# Fitting a nanobody to a helical patch on methyltransferase A

A surface that mixes exposed leucines with charged side chains poses a chemical problem: a binder must cover the greasy parts without stranding the polar groups beside them. Such a site lay on ribosomal RNA small subunit methyltransferase A from Persephonella marina, the target of this nanobody. All structures and binding changes here were computed, not measured.

Target sequence: MGNFRPKKRFGQHLLISKGVIQKIVECLDIKEDDTVVEIGVGTGQLTEEILRRNPKIVYGIEIDKTVYPIIEERFKDFKNFVLIKEDFFDVDLRKLTDGKIKLTGNLPYNVASHILVNTAFYIDILQLAVFMIQKEVAQKLVGKPKTKDYTFMSVFLQTFFDIDYVMSVPARFFSPPPKVTSAVIRMIPKEKLPVSLDHMKKYKNFVSMLFSNRRKMLRSKIDKDILERAGIDPKARAEELSVDDFIRLFSEHLLYKHDGKNENS

Starting nanobody: EVQLVESGGGLVQPGGSLTLSCAASGFTFSDAYLAWYRQAPGKKRELVAFIYDSGGAFYMDSVKGRFTISRDNAKNSVYLQMNSLRAEDTAVYYCAARDEGMGPPSWGQGTLVTVSS

Numbering runs sequentially along each chain, with no antibody scheme; residues numbered above 190 are the target's. Each design made one or two swaps in the template, meaning the best design so far.

## CDR2 and the charged start of CDR3

The first design combined G56Y and E100K. In CDR2, G56 had grazed target L193, while in CDR3, E100 had formed a salt bridge with target K202. The pair was expected to lower affinity sharply. No reliable pose emerged; tyrosine's bulk, a lysine facing K202, or both may have been responsible.

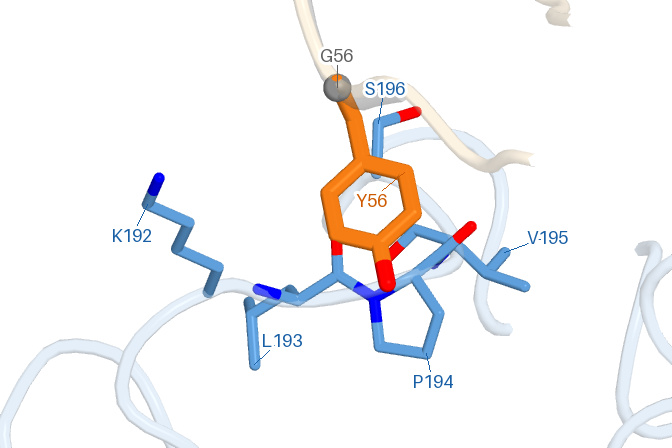
G56Y is overlaid on the earlier pose near target K192 to S196, with the old side chain gray, the new one orange and target residues blue. Only one of the repeated predictions is pictured each time, with dashes for its possible hydrogen bonds; only those that persist from model to model count as bonds in the text.

E100D shortened the side chain that reached K202 but kept its charge. Once it was introduced, the predicted interaction weakened. The binder could not be placed with confidence, and aspartate was perhaps too short for this template's salt bridge.

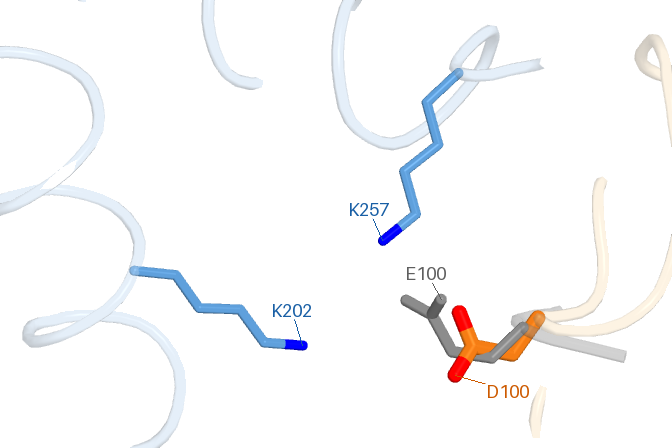
E100D is shown with target K202 and K257.

S54N came with R98D. S54 had hydrogen-bonded to target S196 and D198; R98 had bonded to the backbone of L254 and K257 and lain against L255 and K257. Set against the template, this design's computed binding was far inferior. Its pose was uncertain, and losing arginine's backbone bonds was a plausible but unisolated cause.

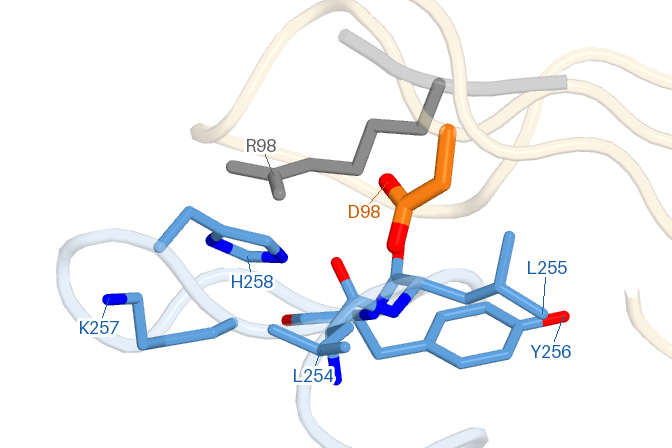
R98D is overlaid on the earlier pose beside target L254 to H258.

## CDR3 and the target's C-terminal tail

P104S replaced a CDR3 proline that only brushed target H258. The swap was expected to raise affinity, and this design became the template. Serine found no lasting partner, but binder Y37 gained a hydrogen bond to R229, and E100 switched its salt bridge from K202 to K257. L47 left E252, and R98 lost its bond to K257. Removing the rigid ring probably let the loop resettle.

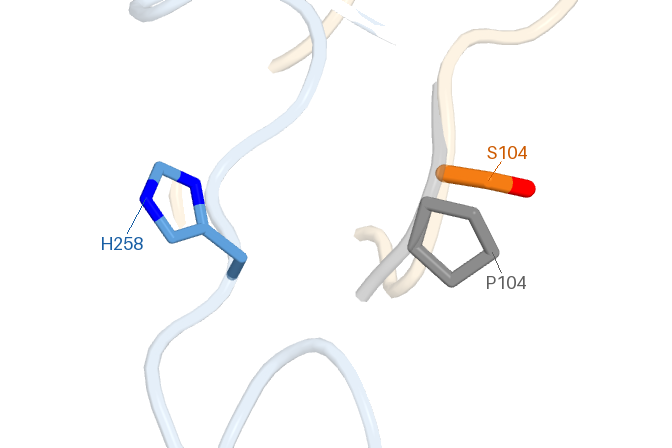
P104S is shown near target H258.

Next door, G103R replaced a glycine in faint contact with target N262. With arginine in place, the modelled interaction strengthened greatly, and the swap was carried forward. R103 lay against K257 and formed a backbone-to-backbone hydrogen bond with it. S104 now met Y256, and A57 paired with the backbone of L193, although E100 lost its salt bridge. Since arginine and lysine repel, backbone pairing seemed a likelier explanation than charge.

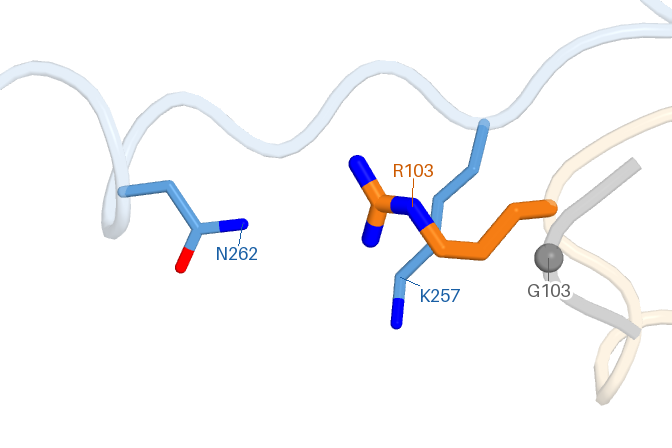
G103R is shown with target K257 and N262.

R103Q put a neutral amide in place of the arginine lying against K257. Compared with the template, its predicted binding was inferior. Q103 held no steady contact, S104 left Y256, and P105 left L255. Any relief from repulsion was apparently outweighed by a looser loop.

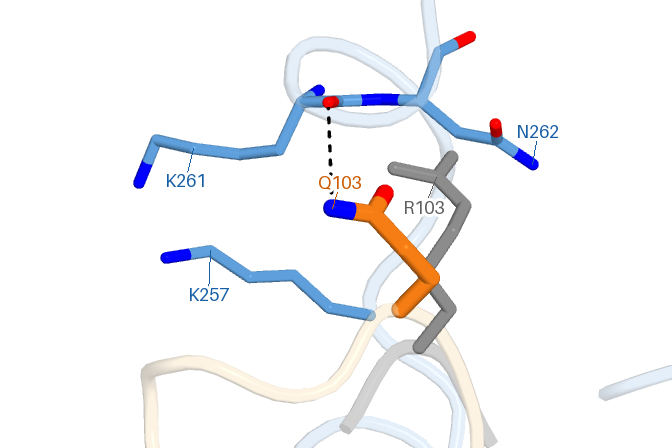
R103Q is shown with target K257, K261 and N262.

S104R and P105R changed two residues resting on target Y256, with the proline also touching L255. Together they were expected to reduce affinity severely. R104 met K257, while R105 kept L255 and formed a salt bridge with E252 but sat near positive R229. The backbone bonds of A57 and R103 disappeared, suggesting that new salt bridges could not repay a disturbed fit.

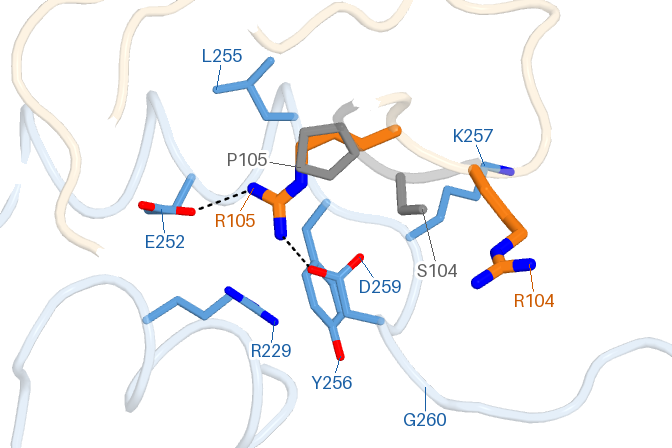
S104R and P105R are shown with target residues including R229, E252, L255, Y256 and K257.

## The two flanks, around target S196 and K257

In CDR2, S54D and G56A replaced the serine bonded to S196 and D198 and the glycine skimming L193. Once both were introduced, the computed interaction strengthened, giving a new template. D54 kept a hydrogen bond to S196, and A56 nestled against L193, V195 and S196. The added methyl plausibly filled a small, largely nonpolar gap, though this design alone could not divide the credit.

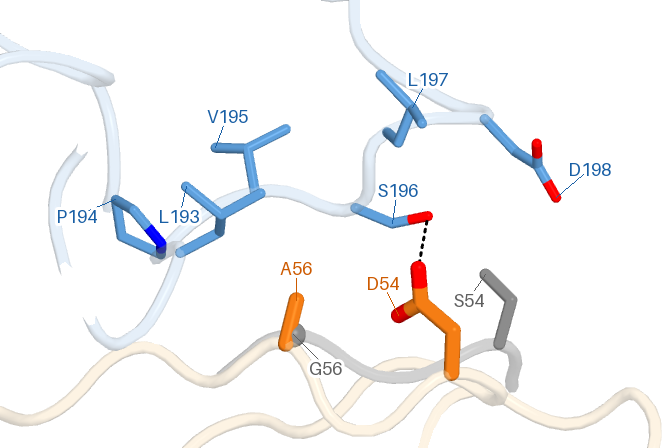
S54D and G56A are shown along target L193 to D198.

On the other flank, R98I removed an arginine that bonded to the L254 backbone and lay across L255, Y256 and K257. Beside the template, its modelled binding was much poorer. Isoleucine still touched L255 and K257, but its side chain could not donate a hydrogen bond, and R103 also lost its backbone pairing. Arginine probably helped hold CDR3 in position.

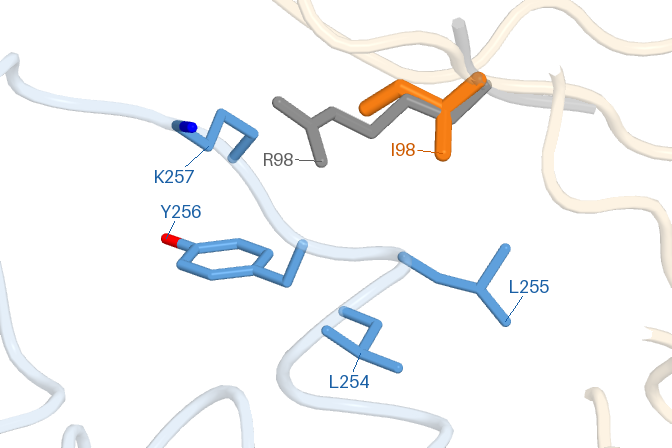
R98I is shown with target L254 to K257.

D54Q and A56Q enlarged the aspartate bonded to S196 and the alanine tucked against L193, V195 and S196. These swaps were expected to cut affinity steeply. Q54 merely grazed D198; Q56 kept alanine's partners, but A57 lost its bond to L193. The longer side chains may have nudged CDR2 out of register.

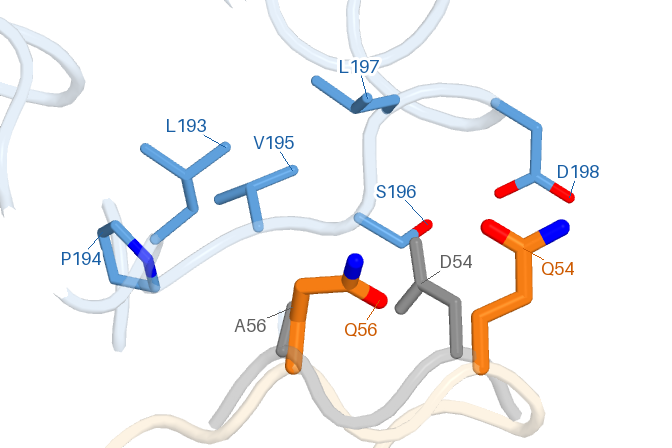
D54Q and A56Q are shown along target L193 to D198.

R103D reversed the charge of the residue paired with the K257 backbone. After this swap, the predicted interaction persisted essentially unaltered, and the template kept arginine. D103 preserved the backbone bond and rested on K257. That bond, shared by arginine and aspartate but missing with glycine and glutamine, seemed to matter more than charge. Why glutamine lost it remained unexplained.

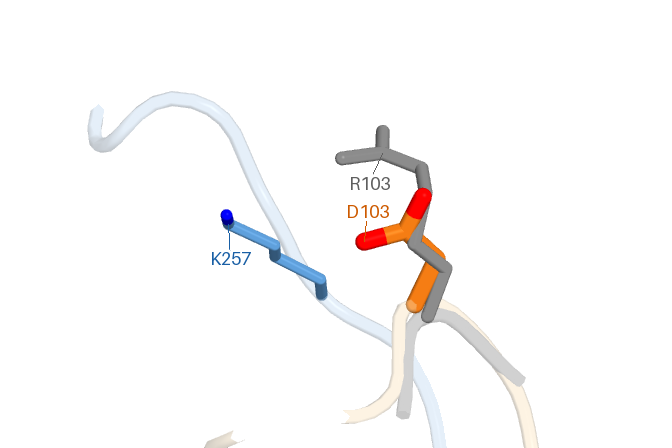
R103D is shown beside target K257.

A57I added a branched side chain where the binder's backbone bonded to L193. Against the template, computed binding was inferior. The local bond survived, yet in CDR3, R98 slipped off Y256 and K257, and R103 lost its backbone bond. The extra bulk may have tilted the binder, although the local contacts showed no cause.

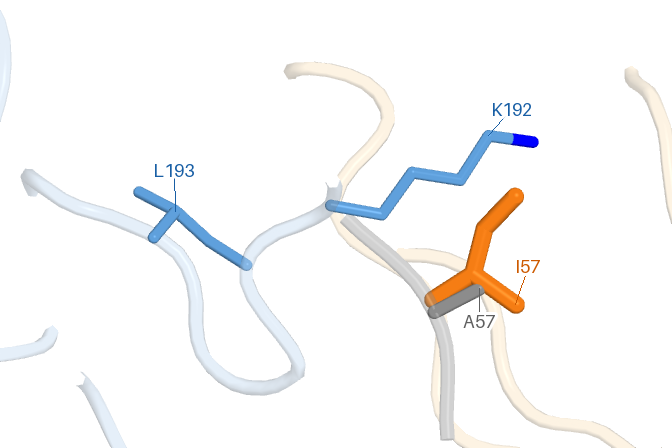
A57I is shown with target K192 and L193.

## The aromatic core and its rim

Y52R replaced a CDR2 tyrosine seated against target V195, S196, H199 and L254. The swap was expected to lower affinity drastically. No dependable pose was found, perhaps because a flexible, charged side chain suited this partly hydrophobic seat poorly.

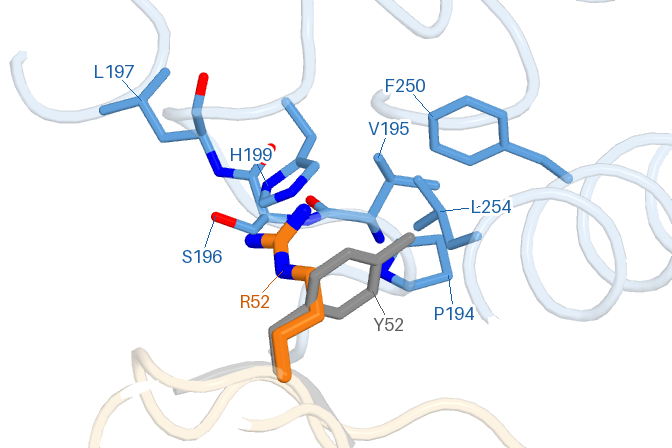
Y52R is overlaid on the earlier pose among target residues including V195, S196, H199 and L254.

D54S restored serine where aspartate had bonded to S196. With serine back, the modelled interaction stayed about the same, and the template retained D54. S54 also bonded to S196, so either small polar residue appeared adequate. This pointed to G56A as the source of the earlier paired gain.

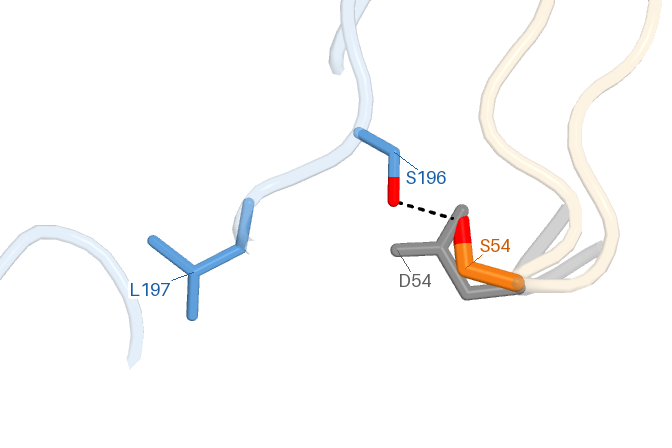
D54S is shown with target S196 and L197.

Y52S and R98Y changed both the ring between V195 and L254 and the arginine bonded to the L254 backbone. Relative to the template, predicted binding was far inferior. Without a trustworthy pose, the causes could not be separated, but serine probably left a hollow, and tyrosine may not have reproduced arginine's bond.

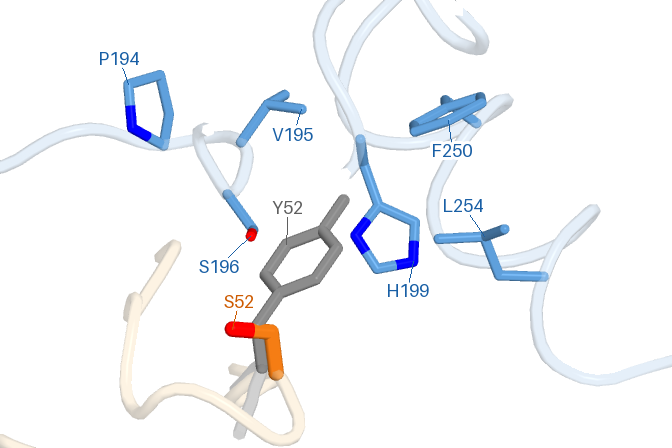
Y52S is overlaid on the earlier pose among target residues including V195, H199, F250 and L254.

Y52F removed only the hydroxyl from that same ring, while P105A replaced the proline resting on L255 and Y256. The pair was expected to lower affinity. F52 kept tyrosine's partners and added F250; A105 bonded to the L255 backbone but left Y256. D54 lost its bond to S196, and R98 also left Y256. Poorer coverage of Y256 was a possible reason, though neither swap was tested alone.

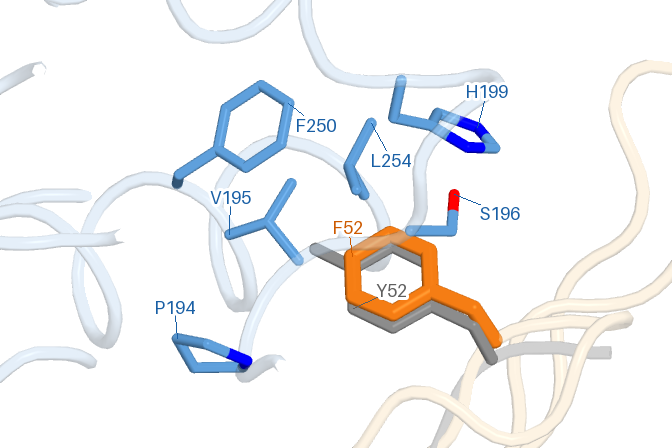
Y52F is shown among target residues including V195, H199, F250 and L254.

E100D was tried again, now in a template where glutamate had no salt bridge and scarcely reached K257. Once it was introduced, the computed interaction was about unchanged, and E100 stayed. Aspartate was equally peripheral. The swap had probably been costly earlier because E100 then had a partner to lose.

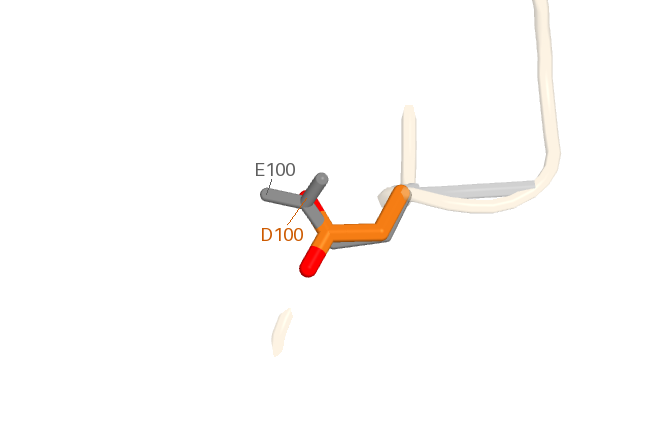
E100D is shown with no target residue close enough to draw.

## The whole interface

The best design carried S54D, G56A, G103R and P104S. Its interface was modelled with confidence, and its predicted binding was far better than the starting nanobody's.

Final nanobody: EVQLVESGGGLVQPGGSLTLSCAASGFTFSDAYLAWYRQAPGKKRELVAFIYDDGAAFYMDSVKGRFTISRDNAKNSVYLQMNSLRAEDTAVYYCAARDEGMRSPSWGQGTLVTVSS

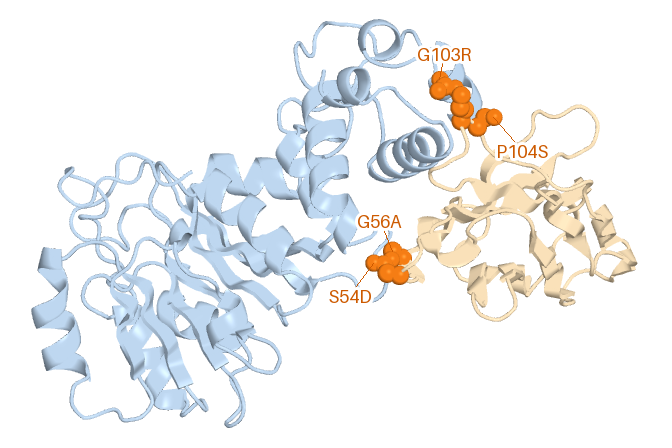
The final complex shows the target in pale blue and the binder in pale orange, with side chains that differ from the start as orange spheres.

The predictions favored an aromatic core held between backbone hydrogen bonds on both flanks. Binder Y33, Y37, F50 and F58 covered the target's helices, and K64 paired with D244, though none of these was varied. Position 52 appeared to need an aromatic ring against V195, H199 and L254, and position 98 an arginine reaching the L254 backbone.

In CDR2, the predictions favored small residues: serine or aspartate at 54, and alanine at 56 and 57 beside target L193. In CDR3, they favored arginine or aspartate at 103, paired with the K257 backbone, followed by serine and proline against Y256. They disfavored bulk at 54, 56 and 57, replacing R98, removing the ring at 52, and arginines at both 104 and 105, although several of those warnings rested on paired swaps.